The target is a type II toxin-antitoxin system PemK/MazF family toxin from Coriobacteriia, possibly just one domain of it.

Target sequence: MRGEVWTVAGSGYASKPRPAVVVQSDGIDSFESTIVCLLTTDGSIRCDTRVAVSPDEQNGLKKPCFVMADKIITMRKSSLGKKLGELSCDDMSKVDEALRASLGI

Starting antibody Fv, with heavy and light chains each numbered sequentially: VH: EVQLVESGGGLVKPGGSLRLSCAASGFTFSDYDMHWVRQAPGKGLEWVSSISPSGDFIYYADSVKGRFTISRDNSGNSLFLQMNSLRVEDTAVYYCARETYFKSGGDYSWALDNWGQGTLVTVSS VL: QSVLTQTPSASGTPGQRVTISCSGSRSLDDYGDVYWFQQFPGAAPQLLIYRDDKRASGVPARFSGSKSDTSASLAISGLRSEDEAHYYCAAGGWVDDPYVFGGGTKVTVL

Structure prediction before any mutation:
């Protein structure tokens, strides 16, 4: 579902998973794929395509992170690892604004 | 058996360049995050850089940003560190290390579980 | 990046318990998981402990790790002459966070 935070398992199960947030509309029936934005802990880049998210029990993040609205990835649903949680409605609204800025819409 | 073998170290003057290599064997290299960690003579360990399996996630210590470039060749099972504008304080043994993500009892963990023997870089006038 | 602090040395006789401490200027939870590495002279570091208290494969049970709010400890029970080495704590490694290392502790077996 949109707003869920998952780890990306990728092709290398021995590789450290990285958190991603689902940004694909819930109205899209795409059985095998989903669209995500990656997260980073690197706060050195401050721009309107990056969204600061504080860790909490709802989202399952261990540290402050930034949603990278400029790192939009389509991936197989089978490449998602573990569900960590969900972003709040307020944080997802900020992600929506960052996506509009990233895509020029 | 996992093996990591570094090469390319040597003596270089300040401002010079060196390229380090790490040859990997005994595991599927393209599945793992890889790191460079250095140790100045008689001193502790310092993390230098990391690269994800696909090369999409690359990170550097502040002390080396803009001067060092990590890269990998997955078909050749090799990790690289291009070191430019070298300084005396870059003098160290440089280790390549494999970072493994593993599942145990339903929990996930990760660690730098395998290291090469290191290659010495000396930056001196 | 914050520095992890270790005392530079510790010693014991065979059979004794030696404890090595590692502390941060802040809560260790802010750095992530705690690790311990053993390094013999002229050799690469080897992983002993990951995720605060988990032993790496092949590491004897006499090595144990623990973590509190601002400090972590490595204990070596039943000290043996082959345990003479440098020991480094480390923390970090979550997602794209760098690993940070302590300055190391030399353990001497008397």
């Amino acid at each position: 579902m949109r707003g869920e935070v998952w780890t990306v398992a990728g092709s290398g199960y021995a590789s450290k998973p990285r958190p991603a947030v689902v940004v694909q509309s819930d109205g899209i029936d795409s059985f095998e794929s989903t669209i995500v934005c990656l997260l980073t802990t690197d706060g050195s880049i401050r721009c309107d395509t990056r969204v600061a998210v504080s860790p909490d029990e709802q989202n399952g993040l261990k540290k402050p992170c930034f949603v990278m609205a400029d790192k939009i990835i389509t991936m197989r649903k089978s490449s998602l690892g573990k569900k960590l949680g969900e972003l709040s409605c307020d944080d997802m609204s900020k992600v929506d604004e960052a996506l509009r800025a990233s895509l020029g819409i | 058996e996992v093996q990591l073998v570094e090469s390319g170290g040597g003596l270089v003057k300040p401002g010079g360049s060196l390229r380090l290599s790490c040859a990997a064997s005994g595991f599927t290299f393209s599945d793992y995050d890889m790191h460079w960690v250095r140790q100045a003579p008689g001193k502790g360990l310092e993390w230098v850089s990391s690269i994800s399996p696909s090369g999409d996630f690359i990170y550097y210590a502040d002390s080396v940003k803009g001067r060092f470039t990590i890269s990998r060749d997955n078909s050749g099972n090799s990790l690289f560190l291009q070191m430019n504008s070298l300084r005396v304080e870059d003098t160290a043994v440089y280790y390549c290390a494999r970072e493994t993500y593993f599942k145990s009892g339903g929990d996930y963990s990760w660690a730098l579980d395998n290291w090469g023997q290191g290659t010495l870089v000396t930056v001196s006038s | 990046q914050s520095v992890l602090t270790q005392t530079p040395s510790a010693s014991g006789t065979p059979g004794q318990r030696v404890t090595i401490s590692c502390s941060g200027s802040r809560s260790l939870d802010d750095y992530g998981d705690v690790y311990w590495f053993q390094q013999f002279p002229g050799a690469a570091p080897q992983l002993l402990i990951y995720r605060d208290d988990k032993r790496a494969s092949g590491v004897p049970a006499r090595f144990s790790g623990s973590k509190s709010d601002t400090s972590a400890s490595l204990a070596i029970s039943g000290l043996r002459s082959e345990d003479e080495a440098h020991y480094y704590c480390a923390a970090g490694g979550w997602v794209d966070d760098p690993y940070v290392f302590g300055g190391g502790t030399k353990v001497t077996v008397l």

Every structure and binding outcome here is a computed prediction, not a measurement.

## Step 1: Heavy 99 and light 93

Does heavy E99F + light G93L weaken or strengthen binding? It weakens it sharply, the prediction says, leaving no reliable pose. In the parent, heavy Glu99 forms a salt bridge with target Lys16, and the light Gly93 backbone hydrogen-bonds to that same lysine. Two bulky, greasy side chains probably suit this charged spot poorly.

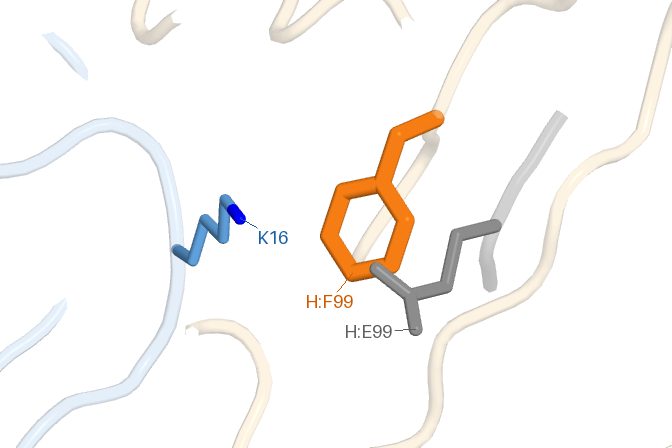
Heavy E99F beside target Lys16, with the old side chain gray, the new one orange and target residues blue. Throughout, dashed lines are the polar contacts of just the one model drawn; the text counts only contacts that most of the models share.

## Step 2: Heavy 54 and 107

Will heavy S54G + D107E let the binder engage more strongly? Yes, in the model, and this becomes the parent. Neither position holds a steady target contact before or after, and light Asp96 stops nestling against target Thr41, so the contacts don't explain the gain.

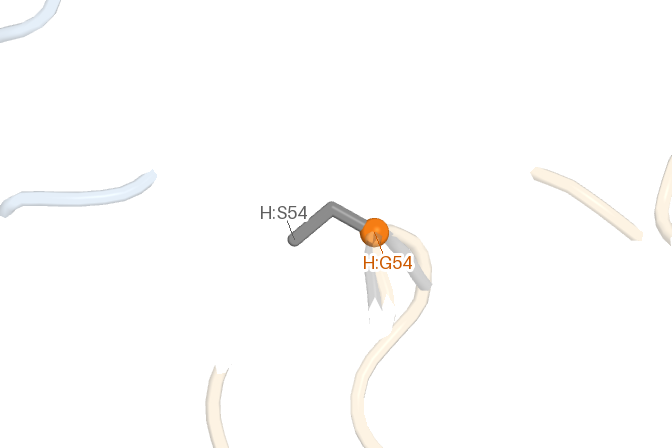
Heavy S54G, with the old binder laid onto the new pose and no target residue close enough to draw.

## Step 3: Three loops

Is heavy G54D + Y101E + light V95L better, worse or the same as the parent? Far worse by prediction, with no trustworthy pose. The parent's heavy Tyr101, in CDR-H3, lies along target Ala14 through Pro17 and shares a backbone hydrogen bond with Ala14. Losing that ring could be costly, but the three swaps can't be separated.

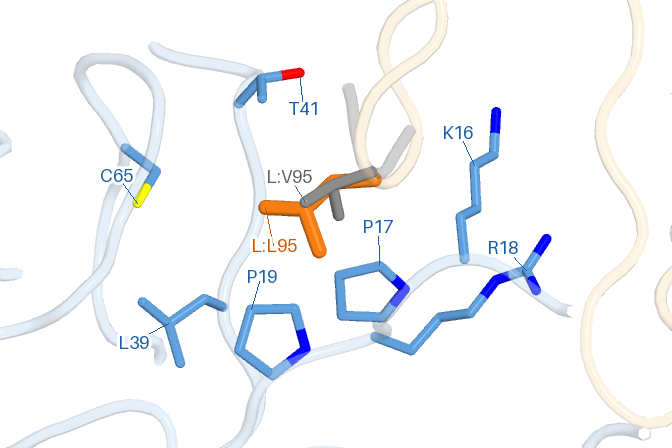
Light V95L near target Pro19, Thr41 and Cys65.

## Step 4: Heavy 52 and 101, light 95

What affinity change is expected from heavy S52D + Y101E + light V95L? A decrease. Heavy Glu101 only grazes target Tyr13 and Ala14, though heavy Trp110 picks up Ala14 and Pro17. Heavy Asp52 hardly reaches the target, and light Leu95 rests on target Pro19 as valine did.

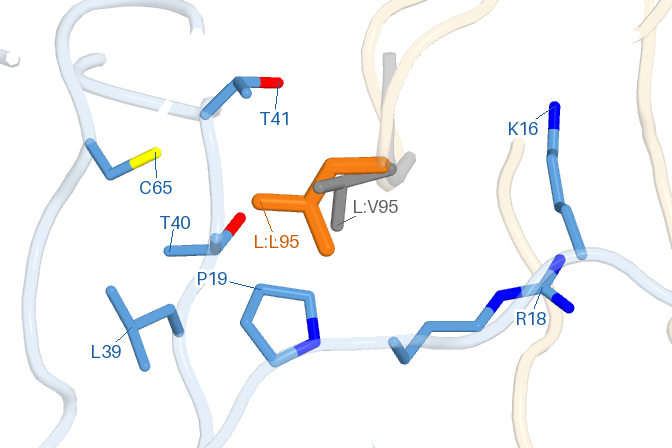
Light V95L beside target Arg18, Pro19 and Thr41.

## Step 5: Heavy 32

Is heavy Y32M worse at binding than the parent? Yes, predicted to be much worse, with no dependable pose. Tyr32 in CDR-H1 sits against target Ala14, and a flexible methionine may be a poor substitute for its flat, rigid ring.

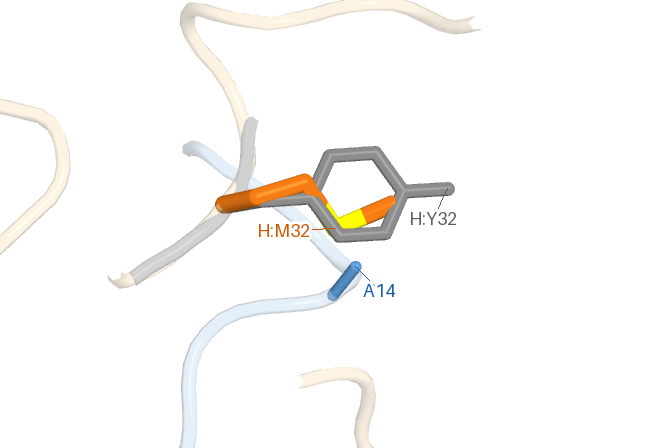
Heavy Y32M near target Ala14, with the variant laid onto the parent's pose.

## Step 6: Three aspartates

Does heavy D31E + light D30Q + D96S strengthen or weaken binding? Modelled binding weakens, and the pose shifts. Heavy Glu31 adds hydrogen bonds to the backbone of target Tyr13 and Ala14. But light Ser96 loses the aspartate's hydrogen bonds to target Thr40 and Thr41, and light Gln30 drops the bond to target Lys63. The light-chain losses may outweigh the gain.

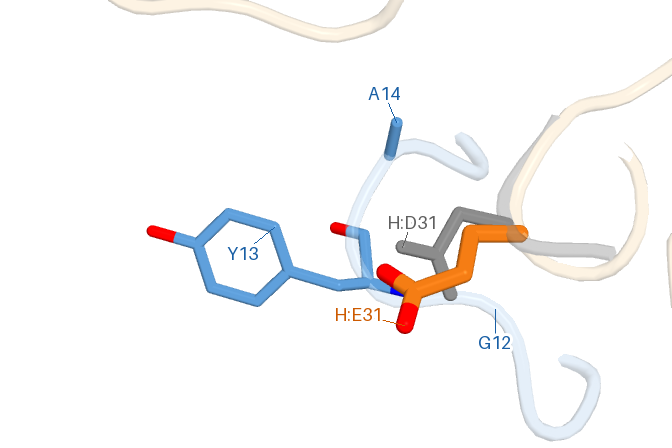
Heavy D31E near target Gly12, Tyr13 and Ala14, with the old binder laid onto the new pose.

## Step 7: Heavy 54, light 95 and 98

Will heavy G54D + light V95L + P98V tighten the grip? Yes, by prediction, and all three carry forward. Heavy Asp54 hydrogen-bonds to target Ser11, while light Leu95 extends beyond target Pro19 to Thr41, Lys63 and Cys65. Light Val98 makes no steady contact.

The pose also shifts, pairing heavy Asp56 with target Lys71 and setting heavy Phe57 against target Met68. The first two swaps also appeared in step 3, so their company evidently matters.

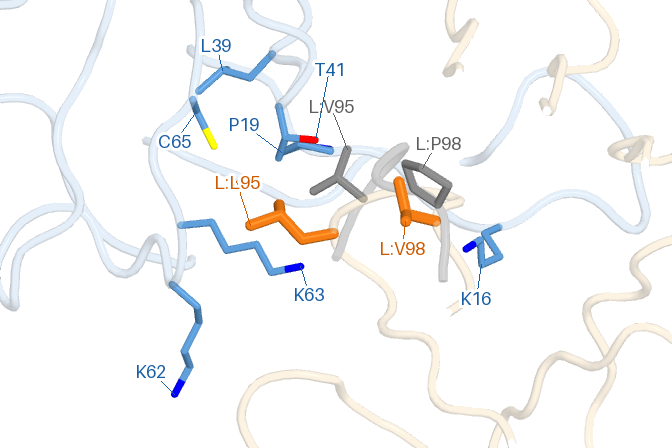
Light V95L + P98V near target Pro19, Thr41, Lys63 and Cys65.

## Step 8: Heavy 99 and light 97

How does heavy E99P + light D97S compare with the parent? It is predicted to be far worse, with no credible pose. Heavy Glu99 pairs with target Lys16, and the parent's light Asp97 now bridges to both Lys16 and Arg18. Removing both acids likely strands this positive patch, and proline may also distort the loop.

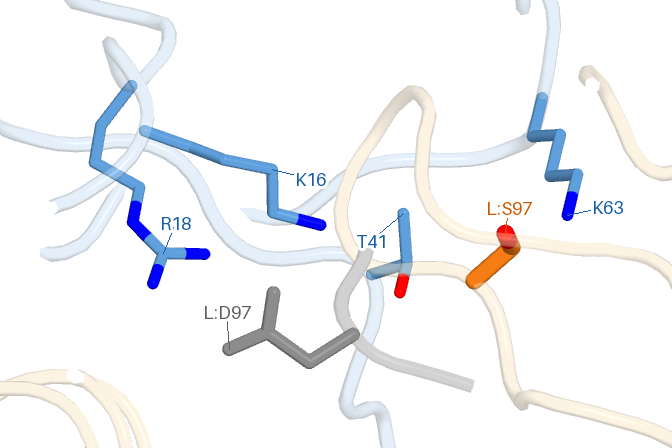
Light D97S near target Lys16 and Arg18, with the variant laid onto the parent's pose.

## Step 9: Heavy 55 and 101

What should heavy G55E + Y101E do to affinity? Nothing to speak of, the model says, and the parent stays. Heavy Glu55 finds no steady partner, and heavy Glu101 merely brushes target Tyr13 and Ala14. Heavy Trp110 again gains Ala14 and Pro17, but since it did so in step 4 too, that doesn't fully explain the tie.

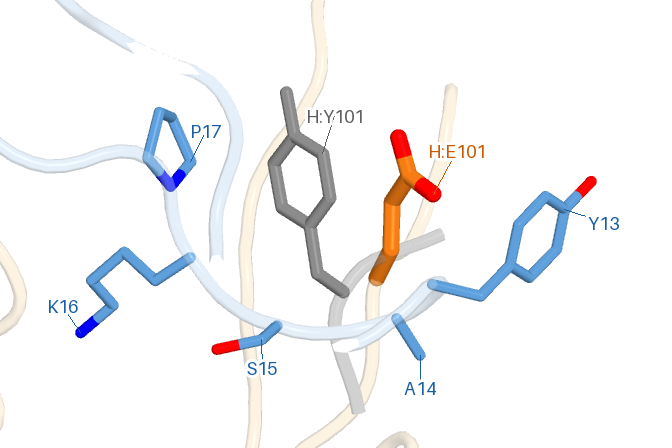
Heavy Y101E alongside target Tyr13 through Pro17.

## Step 10: Heavy 108

Is heavy Y108S a poorer binder than the parent? No, it's predicted to be better, and it is kept. Neither side chain touches the target steadily, though heavy Phe57 gains contact with target Thr40. Any benefit from trimming this CDR-H3 residue is probably indirect.

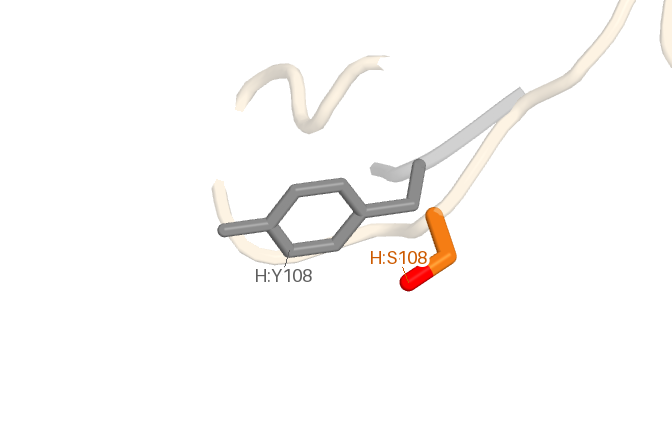
Heavy Y108S, with no target residue close enough to draw.

## Step 11: Heavy 101 and light 95

Does heavy Y101E + light L95G weaken or strengthen binding? It weakens it greatly in the prediction, and no convincing pose emerges. Besides removing the heavy-chain ring, it strips away the CDR-L3 leucine that touches target Pro19, Thr41, Lys63 and Cys65. Glycine has no side chain to fill that space.

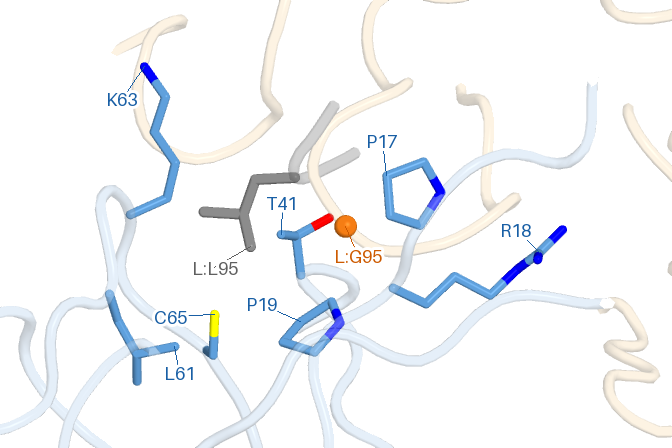
Light L95G near target Pro19, Thr41, Lys63 and Cys65.

## Step 12: Heavy 52 and 53

Will heavy S52V + P53R engage the target more strongly? No, far less strongly, as computed. Heavy Pro53 fits against target Ser11, Gly12 and Ser15, whereas arginine offers only a hydrogen bond to the Ser11 backbone. Heavy Val52 stays marginal, and heavy Asp31 loses its bonds to target Tyr13 and Ala14. The compact proline may help seat this target loop.

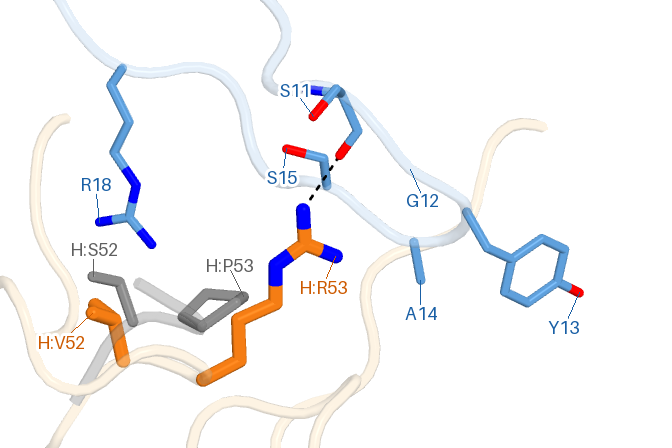
Heavy S52V + P53R near target Ser11 through Ser15 and Arg18.

## Step 13: Heavy 101

Is heavy Y101E alone better, worse or the same? Worse, by prediction. Glutamate keeps none of the tyrosine's steady contacts with target Ala14 through Pro17, despite the positive Lys16 in that stretch. Heavy Trp110 picks up Ala14 and Pro17, apparently without making up the difference.

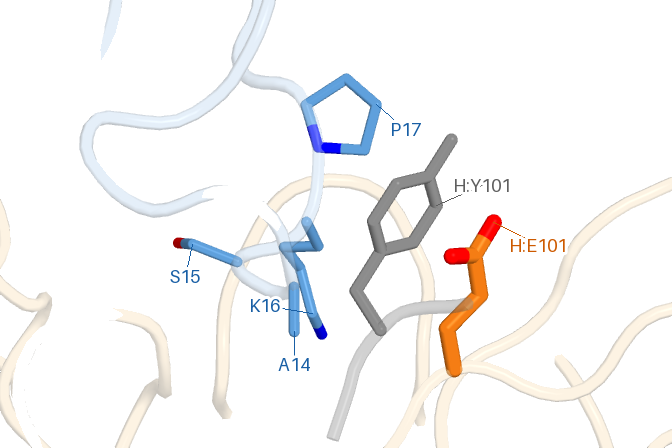
Heavy Y101E beside target Ala14, Ser15, Lys16 and Pro17.

## Step 14: Heavy 32 and 56

What affinity change is expected from heavy Y32L + D56S? A large decrease. Heavy Leu32 still touches target Ala14, but heavy Ser56 cannot keep the salt bridge to target Lys71. Heavy Asp31, Asp33 and Pro53 also lose contacts along the target's Ser11 to Ser15 stretch. Either swap could be responsible.

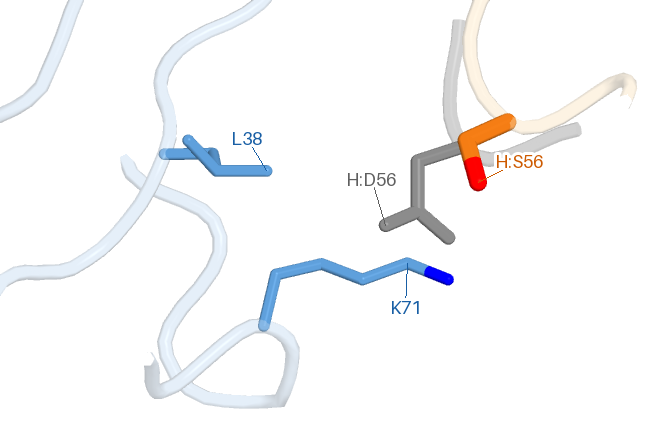
Heavy D56S near target Leu38 and Lys71.

## Step 15: Heavy 52 and 54

Does heavy S52D + D54T bind worse than the parent? No, it's predicted to bind better, and it becomes the parent. Hydrogen bonding to target Ser11 passes from heavy position 54 to Asp52, while Thr54 stays against that serine. This CDR-H2 arrangement may suit the serine's hydroxyl better, even though light Trp94 loses contact with target Arg18, Pro19 and Leu84.

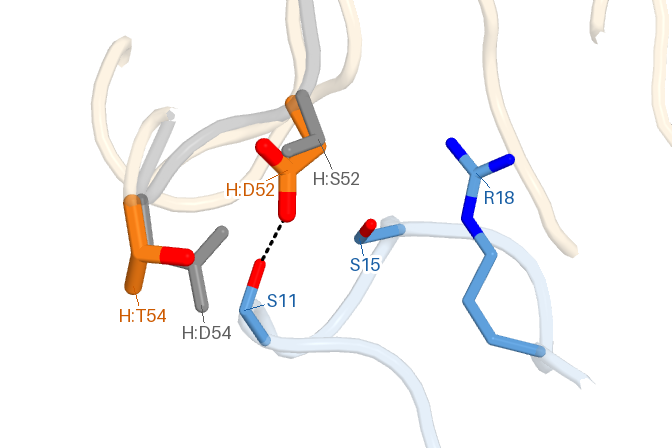
Heavy S52D + D54T near target Ser11, Ser15 and Arg18.

## Step 16: Heavy 33

Does heavy D33Y strengthen or weaken binding? Predicted binding weakens drastically, with no reliable pose. Asp33 hydrogen-bonds to target Ser15 and the Lys16 backbone, and forms a salt bridge with Arg18. A large, neutral ring loses the charge pairing and probably crowds the site.

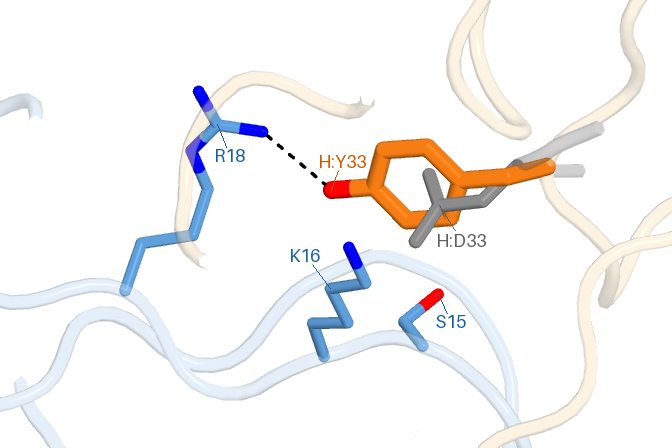
Heavy D33Y beside target Ser15, Lys16 and Arg18.

## Step 17: Heavy 101 on the current parent

Will heavy Y101E improve this parent's hold? No, the modelled hold is far weaker. Glutamate again loses the tyrosine's contacts, and this time heavy Trp110 gains nothing. Heavy Asp31 also lets go of target Tyr13, and heavy Asp33 sits less snugly on target Ser15, which may explain the steeper cost.

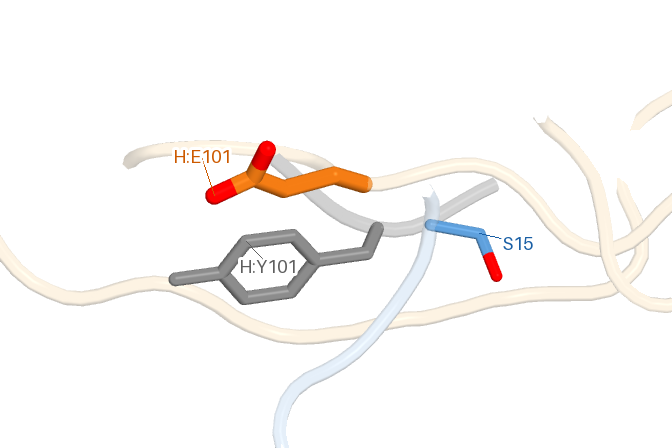
Heavy Y101E near target Ser15, with the old binder laid onto the new pose.

## Step 18: Heavy 101 and 110

Is heavy Y101E + W110Y better, worse or the same? Far worse in the prediction, without a trustworthy pose. Both original rings lie against target Lys16 and Pro17. Y101E is already very costly on this parent, so the effect of shrinking the tryptophan is unknown.

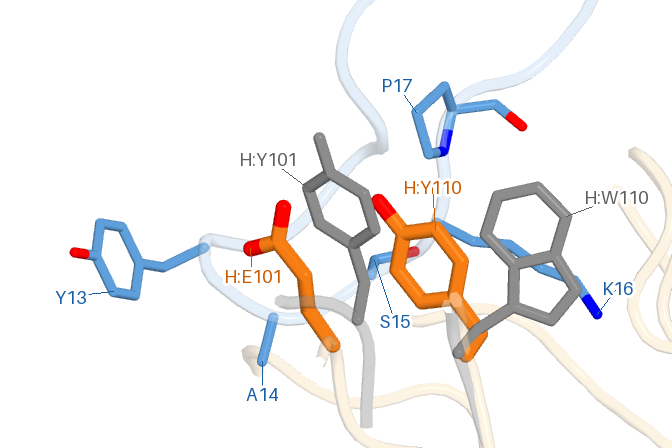
Heavy Y101E + W110Y near target Tyr13 through Pro17, with the variant laid onto the parent's pose.

## The resulting design

The best design comes from step 15 and carries heavy S52D + S54T + D107E + Y108S and light V95L + P98V. It is predicted to bind far better than the start, with a confidently modelled interface.

Final sequence: VH: EVQLVESGGGLVKPGGSLRLSCAASGFTFSDYDMHWVRQAPGKGLEWVSSIDPTGDFIYYADSVKGRFTISRDNSGNSLFLQMNSLRVEDTAVYYCARETYFKSGGESSWALDNWGQGTLVTVSS VL: QSVLTQTPSASGTPGQRVTISCSGSRSLDDYGDVYWFQQFPGAAPQLLIYRDDKRASGVPARFSGSKSDTSASLAISGLRSEDEAHYYCAAGGWLDDVYVFGGGTKVTVL

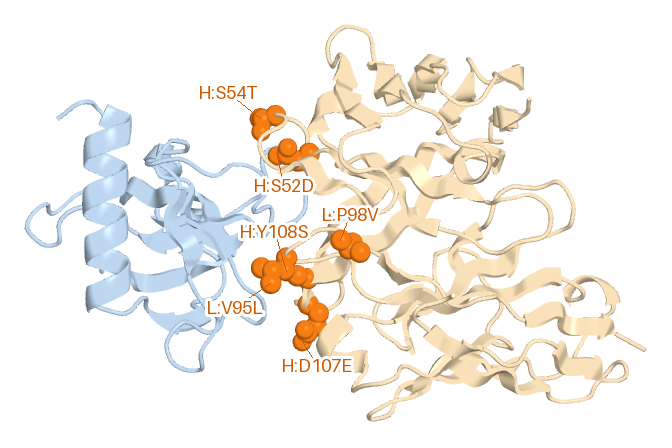
The whole final complex, with the target pale blue, the binder pale orange and side chains that differ from the start as orange spheres.

## What this target wants

The predictions favor a binder built around the target's Ser11 to Pro19 stretch. Acids meet its positive charges: heavy Glu99 and light Asp97 at Lys16, and heavy Asp33 and light Asp97 at Arg18. Farther out, heavy Asp56 pairs with target Lys71, and light Asp96 with target Lys63.

Rings cover the target's Ala14 to Pro17 segment through heavy Tyr32, Tyr101 and Trp110, while heavy Asp31 hydrogen-bonds to the target backbone. Compact residues suit target Ser11, as heavy Asp52, Pro53 and Thr54 do. Hydrophobic contact comes from heavy Phe57 against target Leu38 and Met68, and light Leu95 against target Pro19.

The predictions argue against neutralizing those acids, putting methionine at heavy 32, or replacing heavy Tyr101 with glutamate, which at best breaks even. Bulk at heavy 53 or light 93 and glycine at light 95 also look risky, though each is seen only alongside another swap.